# Mutations in a nanobody designed against a Gordonia leucine rich repeat variant

The target was a leucine rich repeat variant from Gordonia.

Target sequence: MITSLSEYESLLNSDDLEDRHRVARDSAPAEVWLRIISEVPEYRAFVVQNKTLPLDVLRILAQDVDRDVRFTVAMRRAAAKDETIARLLASDSDAGVRAALAKNPKLDQTVLQQLARDEDEWVRECAQDSLARRAQSSS

Starting nanobody, numbered sequentially along the chain: QVQLQESGGGLVQPGGSLRLSCAASGDVRRIYSMGWYRQSPGKQRELVATIHPDGDTDHVYSVKGRFTISRENAKNAWYLQMNSLKPEDTGVYYCHALLTKGRHSWGQGTQVTVSS

Predicted structure:
């Protein structure tokens, strides 16, 4: 478990590969993650790769200026299941983020149906494919 | 500084396979994670796959089960095995490194064309 921003920085900047494995794998208290991503926004690209993040952290990352951070959030099962995060990502200005969300298997059907009416053809295609796939499995 | 060089692109028929390679040189110890991105005609660049420091991977759902990212630490090389290729996979594929302190390195790109 990572317990502070200072510890996170030490692990991230270490030449020891095991320290970087900890950055990738370890959990941390939500307040530690929130401090890291607020005080050092440049670290969000690393933080978003960690799959132990609590929803409060994912919610902030879903609004990041970096589309690749938001794209990575869209791939997380927990993010697609959360109504607030799913609505944020479904309204994202970047069609790639909306398309990634449409492909997420845990996305609520109502949001997916909304994406099937998206103004962007690629987003519509992704959502329609996902709806078709779910219809096949429901019988 | 970290330099990335892609190879392995080309023309292939639908259903075919390609293996992309990325060789890293320079200060490779600064590499935190590696990824492959692609840019299809008329679309924005999108993440295809990443490999994390602990070896865990992410693949965008449209390629999951068809594409596999892997690494060979002894050669400072990363690969994207692409199977069951579709015309929608056509684009320029870029190797990407996330470096320590939040910096990024990109390769020049390699063209993949899936066409009958």
């Amino acid at each position: 478990m990572i317990t502070s921003l200072s510890e996170y920085e030490s692990l991230l900047n270490s030449d020891d590969l095991e320290d970087r494995h900890r950055v990738a794998r370890d959990s941390a208290p939500a307040e530690v993650w929130l401090r890291i991503i607020s005080e050092v926004p440049e670290y969000r690209a690393f933080v978003v790769q960690n799959k132990t993040l609590p929803l409060d952290v994912l919610r902030i990352l879903a609004q990041d200026v970096d589309r690749d951070v938001r794209f990575t959030v869209a791939m997380r099962r927990a993010a697609a299941k959360d109504e607030t995060i799913a609505r944020l990502l479904a309204s994202d200005s970047d069609a790639g983020v909306r398309a990634a969300l449409a492909k997420n298997p845990k996305l609520d059907q109502t949001v997916l149906q909304q994406l099937a009416r998206d103004e962007d053809e690629w987003v519509r295609e992704c959502a329609q494919d996902s709806l078709a796939r779910r219809a096949q499995s429901s019988s | 500084q970290v330099q990335l060089q892609e190879s392995g692109g080309g023309l292939v028929q639908p259903g075919g396979s390609l293996r992309l390679s990325c060789a890293a040189s320079g200060d490779v110890r600064r590499i935190y994670s590696m990824g492959w991105y692609r840019q299809s005609p008329g679309k924005q660049r999108e993440l295809v796959a990443t490999i994390h420091p602990d070896g865990d991977t992410d693949h965008v759902y449209s390629v999951k089960g068809r594409f596999t990212i892997s690494r060979e630490n002894a050669k400072n090389a990363w690969y994207l095995q692409m199977n069951s290729l579709k015309p929608e996979d056509t684009g320029v594929y870029y190797c990407h490194a996330l470096l320590t302190k939040g910096r990024h390195s990109w390769g020049q790109g390699t063209q993949v064309t899936v066409s009958s």

All structures and outcomes were computed rather than measured, with each effect resting on how a structure prediction model rated the interface.

## T57N+G102M

The T57N+G102M mutant ranked lower than the starting design, which remained the baseline. In CDR2, Thr57 had formed a backbone hydrogen bond to target Lys51, whereas Asn57 only grazed that residue. In CDR3, Met102 rested against target Glu42, which glycine had hardly reached. The lost bond may have outweighed the new contact, but neither mutation was tested alone.

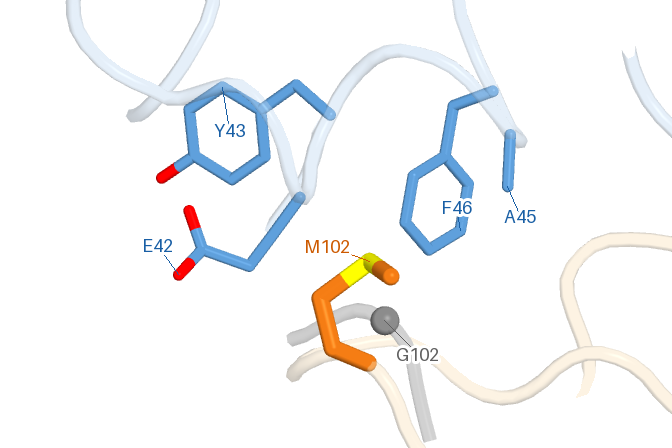
G102M is shown with the old residue in gray, the new one in orange, and target Glu42, Tyr43, Ala45 and Phe46 in blue. Each close-up shows one of several predicted models, with close polar atoms joined by dashes; the discussion ignores those that don't recur across predictions.

## R30Y+S33R

R30Y+S33R, both in CDR1, came out far behind in the prediction, and the nanobody could not be placed reliably. Binder Arg30 had lacked a steady partner, while Ser33 had hydrogen-bonded to target Gln49. A long arginine may not have fitted where the small serine sat, although Tyr30 could also have contributed.

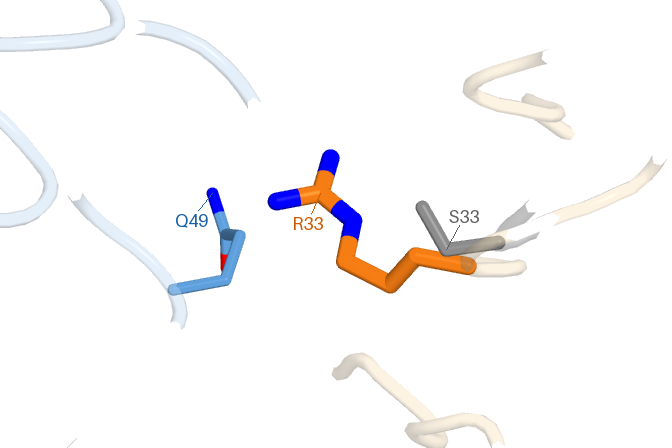
S33R is shown beside target Gln49.

## Y32N+D58S

With Y32N+D58S, the design ranked far lower and gave no dependable complex. Tyr32 in CDR1 had lain against target Leu12, Arg20, Val23 and Phe46, and Asp58 in CDR2 had formed salt bridges with target Lys51 and Arg76. The mutations removed both an aromatic ring from a largely hydrophobic patch and a negative charge from a basic one.

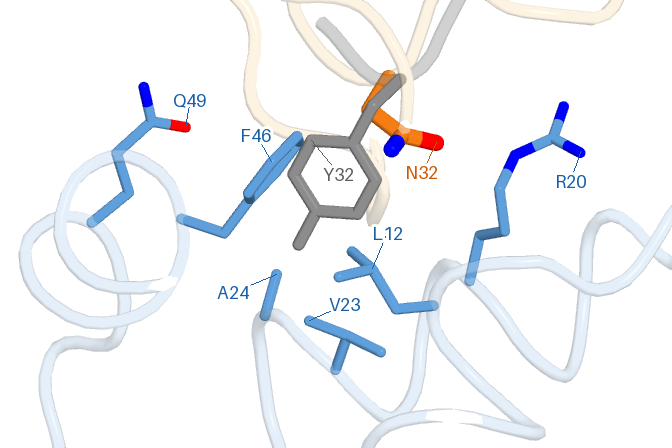
Y32N is shown among target Leu12, Arg20, Val23 and Phe46.

## Y32F

The Y32F mutant was expected to be a weaker binder. Phe32 kept target Leu12, Val23 and Phe46 but lost Arg20. Binder His52 gained a hydrogen bond to target Gln49, and binder Val60 met target Met75, but binder Asp54 and Thr57 lost their respective links to target Ala24 and Lys51. Removing the hydroxyl appeared to alter how the neighboring loop sat.

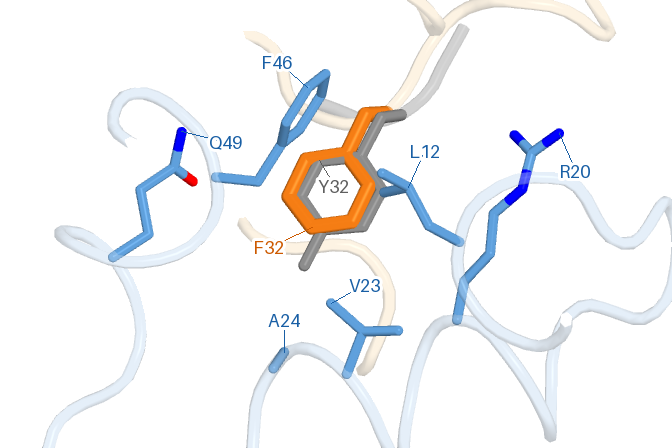
Y32F is shown with target Leu12, Arg20, Val23 and Phe46.

## L99F

L99F, in CDR3, came out ahead in the prediction and became the baseline. Like leucine, Phe99 only brushed target Phe46, so direct contact did not explain the gain. The effect may have been indirect: binder Arg30 acquired a hydrogen bond to the backbone of target Asn13 and a salt bridge with target Asp15. It also approached the like-charged target Arg20, which binder Tyr32 no longer leaned on.

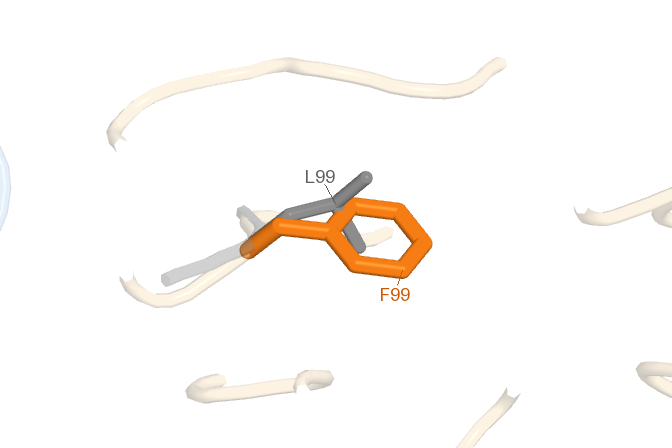
L99F is shown with no target residue near enough to draw.

## Y32N+D56P

Y32N+D56P ranked far below the new baseline, with no trustworthy binding arrangement. Binder Tyr32 had covered target Leu12, Val23 and Phe46, a surface poorly suited to polar asparagine. Asp56 in CDR2 had paired with target Lys51, whereas proline has no charge and restricts the backbone. Either mutation could have been responsible.

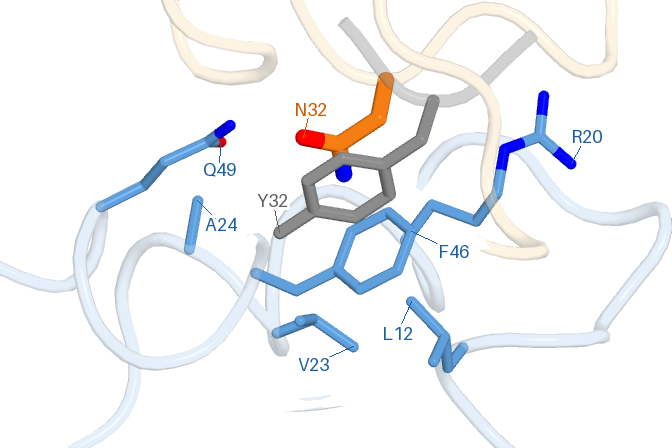
Y32N is shown near target Leu12, Val23 and Phe46.

## S33T+D58E

A much weaker binder was predicted for S33T+D58E. Thr33 lost the serine's hydrogen bond to target Gln49, and Glu58 retained target Met75 and Arg76 but not the salt bridge to Lys51. Binder Asp54, Thr57 and Tyr61 also lost contacts. Both mutations preserved chemistry while adding a carbon, which suggested a tight size limit at one or both sites.

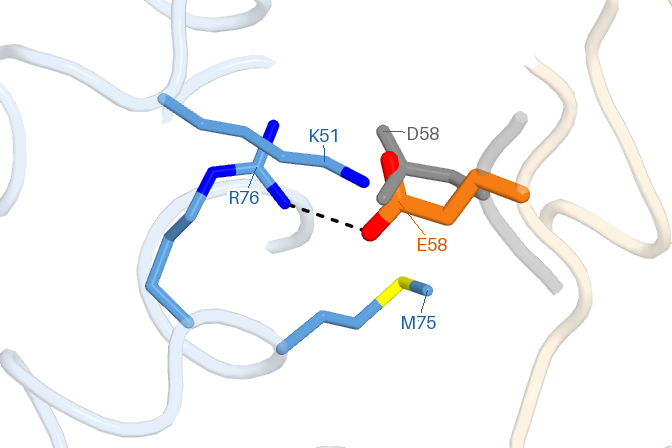
D58E is shown with target Lys51, Met75 and Arg76.

## T50I

T50I, in CDR2, ranked lower. Neither threonine nor isoleucine made much contact with the nearby target Gln49, though binder Tyr32 and His52 gained interactions with it. Binder Thr57 lost its bond to target Lys51, and binder Asp58 lost target Met75 and Arg76. The larger, nonpolar side chain may have shifted the loop.

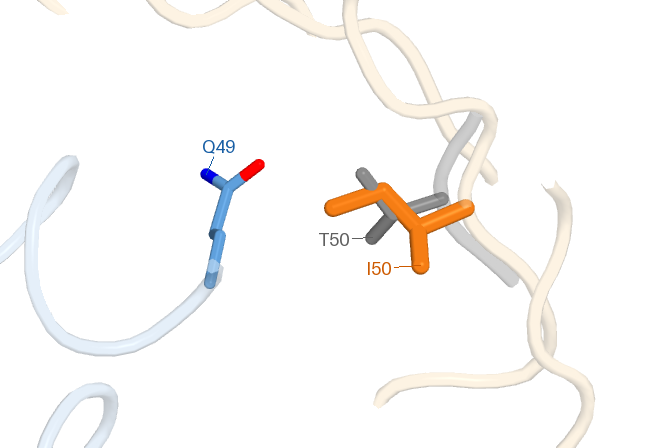
T50I is shown next to target Gln49.

## D54H

The CDR2 mutant D54H came out behind in the prediction. His54 kept the aspartate's contacts with target His21 and Ala24 and added Arg25. However, binder Asp56 and Thr57 both lost their bonds to target Lys51, and binder Asp58 left target Met75. These losses along the loop probably cost more than the extra contact supplied.

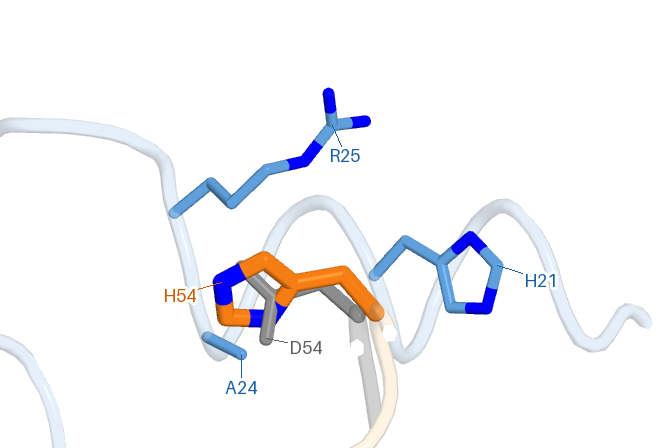
D54H is shown with target His21, Ala24 and Arg25.

## R30Q+L98K

R30Q+L98K ranked far lower, and its position on the target was uncertain. Neutral glutamine could not reproduce the salt bridge from binder Arg30 to target Asp15. Leu98 in CDR3 had sat against target Ala45 and Phe46, where burying a charged lysine would probably be costly. The two effects were not separated.

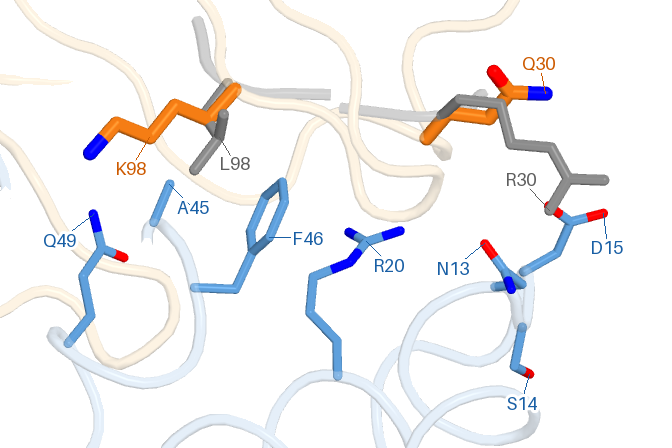
L98K and R30Q are shown with target Asn13, Asp15, Arg20, Ala45 and Phe46.

## S33L+T100S

The prediction put S33L+T100S far behind and yielded no reliable complex. A leucine side chain could not replace the hydrogen bond from binder Ser33 to target Gln49. Thr100 in CDR3 had touched target Leu12 and Arg20, and serine offered less surface for this. Every mutant enlarging Ser33 had fared much worse, though always alongside another mutation.

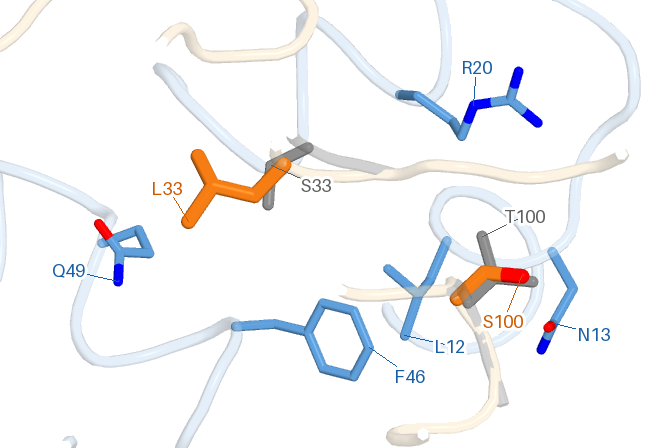
T100S and S33L are shown with target Leu12, Arg20, Phe46 and Gln49.

## I31P

I31P, in CDR1, was expected to bind much more weakly. Ile31 had made a backbone hydrogen bond to target Arg20, which Pro31 scarcely reached. Binder Arg29 lost its own backbone bond to that residue, while binder Arg30 gained one but released target Asn13 and Asp15. Proline, rigid and lacking an amide hydrogen, probably distorted a stretch that bound through its main chain.

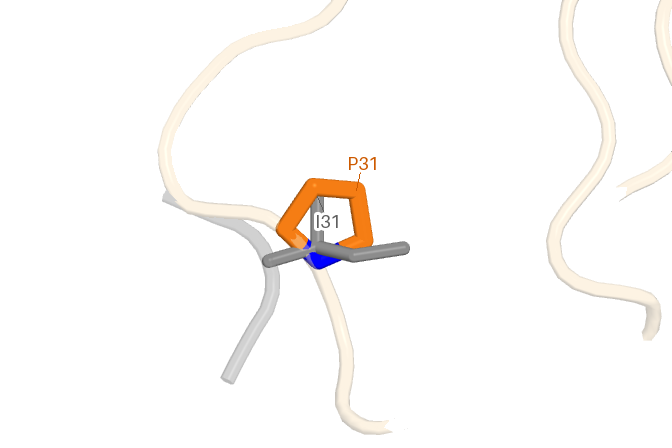
I31P is shown without target residues, none being close enough to draw.

## L98Q

L98Q fell far behind the baseline in the prediction. Gln98 stayed against target Phe46 and hydrogen-bonded to Gln49, but lost Ala45. Binder framework residues Arg45, Glu46 and Ser62 also lost contacts with target Arg67, Phe71 and Lys103, respectively. Consistent with the lysine mutant, this suggested that position 98 needed a hydrophobic side chain more than an added hydrogen bond.

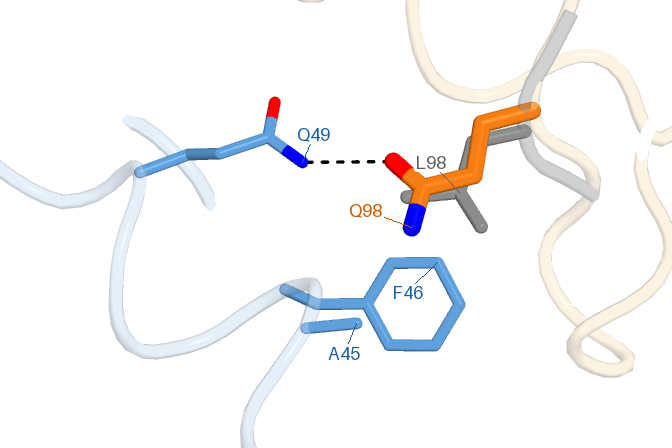
L98Q is shown beside target Ala45, Phe46 and Gln49.

## Y32F on the L99F baseline

Retested with Phe99 present, Y32F ranked far lower. Phe32 kept target Leu12, Val23 and Phe46 and added Gln49, but binder Asp58 lost target Met75 and binder Thr100 lost target Arg20. Tyrosine was thus preferred on both baselines, although its contacts included no hydrogen bond that would explain the value of the hydroxyl.

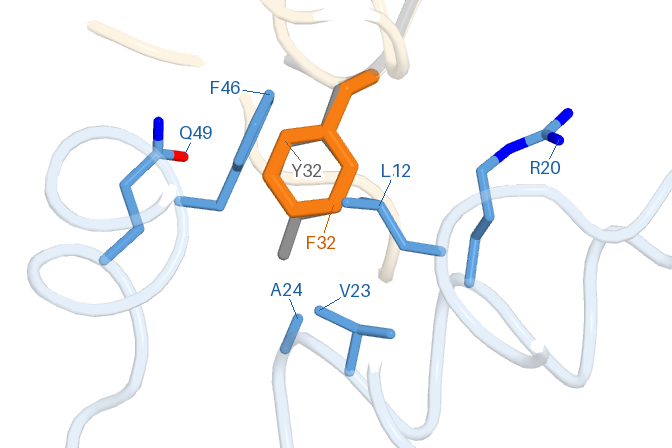
Y32F is shown among target Leu12, Val23, Phe46 and Gln49.

## Y32N+T50K

Y32N+T50K came out far behind in the prediction, without a credible placement on the target. Asn32 again removed the binder's ring from the hydrophobic patch, while Lys50 put a long, charged side chain where threonine had just skimmed target Gln49. All mutants containing Asn32 behaved this way, which implicated it without isolating it.

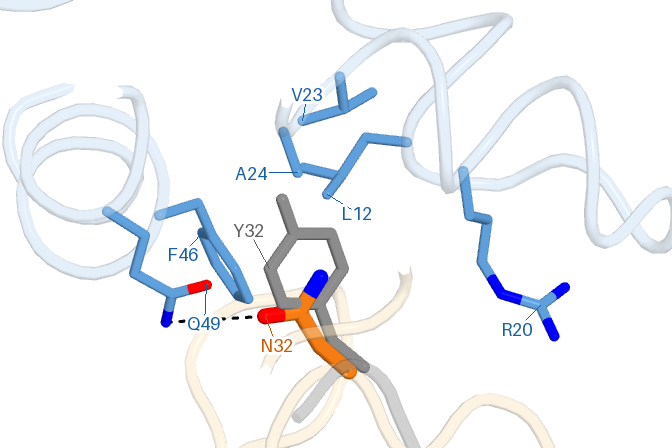
Y32N is shown with target Leu12, Val23, Phe46 and Gln49.

## H52Q

H52Q, in CDR2, ranked about level with the baseline and was not retained. His52 had rested on target Gln49. Gln52 kept that contact, hydrogen-bonded to the same residue's backbone and reached target Ala24. The position evidently tolerated loss of the ring, but the added contacts brought no clear advantage.

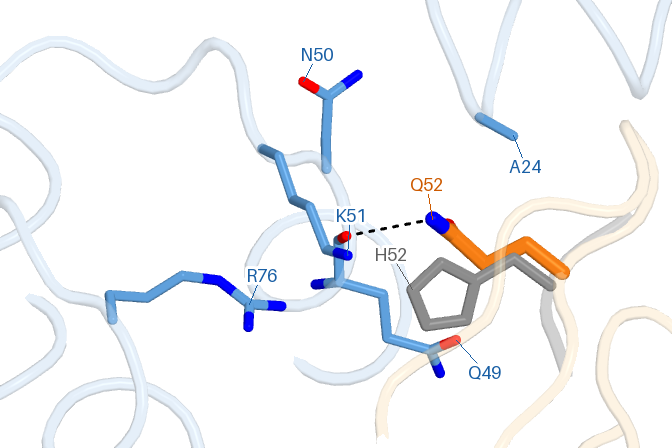
H52Q is shown near target Ala24, Gln49, Asn50 and Lys51.

## R30G+H52V

R30G+H52V was expected to be a stronger binder, and both mutations were kept. Gly30 gave up the arginine's bonds to target Asn13 and Asp15, but also removed a positive charge beside target Arg20. Val52 kept target Gln49 and added Ala24, while binder Arg38 moved near the like-charged target Lys103. Reduced repulsion at position 30 or a compact nonpolar fit at position 52 could have helped, but neither was tested alone.

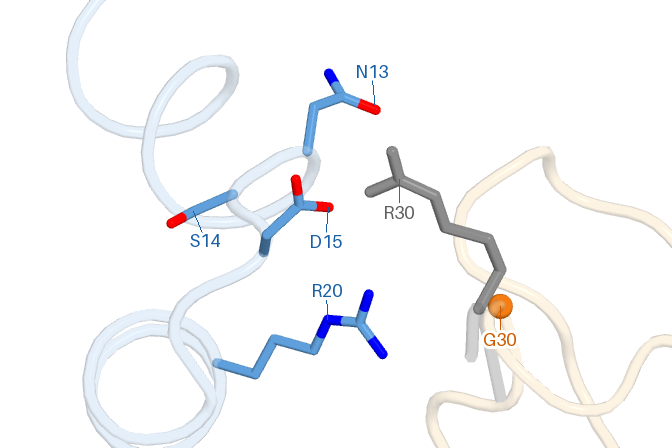
R30G is shown with target Asn13, Ser14, Asp15 and Arg20.

## R30G+H52V+L99F and the target's preferences

The best design carried R30G+H52V+L99F. It ranked far higher than the starting nanobody, and its interface was predicted with confidence.

Final sequence: QVQLQESGGGLVQPGGSLRLSCAASGDVRGIYSMGWYRQSPGKQRELVATIVPDGDTDHVYSVKGRFTISRENAKNAWYLQMNSLKPEDTGVYYCHALFTKGRHSWGQGTQVTVSS

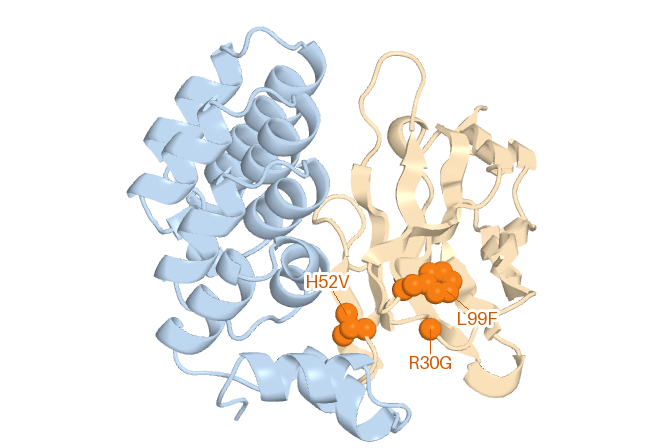
The final complex is shown with the target in pale blue, the binder in pale orange and the side chains that differ from the start as orange spheres.

The predictions favored a binder with Tyr32 against target Leu12, Val23 and Phe46, hydrophobic Leu98 against target Ala45 and Phe46, and a CDR1 backbone able to bond to target Arg20 at positions 29 and 31. They also favored Phe99 and the pairing of Gly30 with Val52. Less directly, they supported a small Ser33 facing target Gln49, and Asp56, Thr57 and Asp58 at the basic patch of target Lys51 and Arg76.

The framework supplied further contacts that were never mutated: binder Glu46 with target Phe71, Lys103 and Trp122, binder Leu47 and Val60 with target Phe71 and Met75, and binder Tyr61 with target Met75 and Lys103 through Pro105.

On the binder, the predictions disfavored proline at 31, replacing Tyr32 even with phenylalanine, polar residues at 98, and bulkier side chains at 50 or 54 that loosened the modelled hold of CDR2 on target Lys51.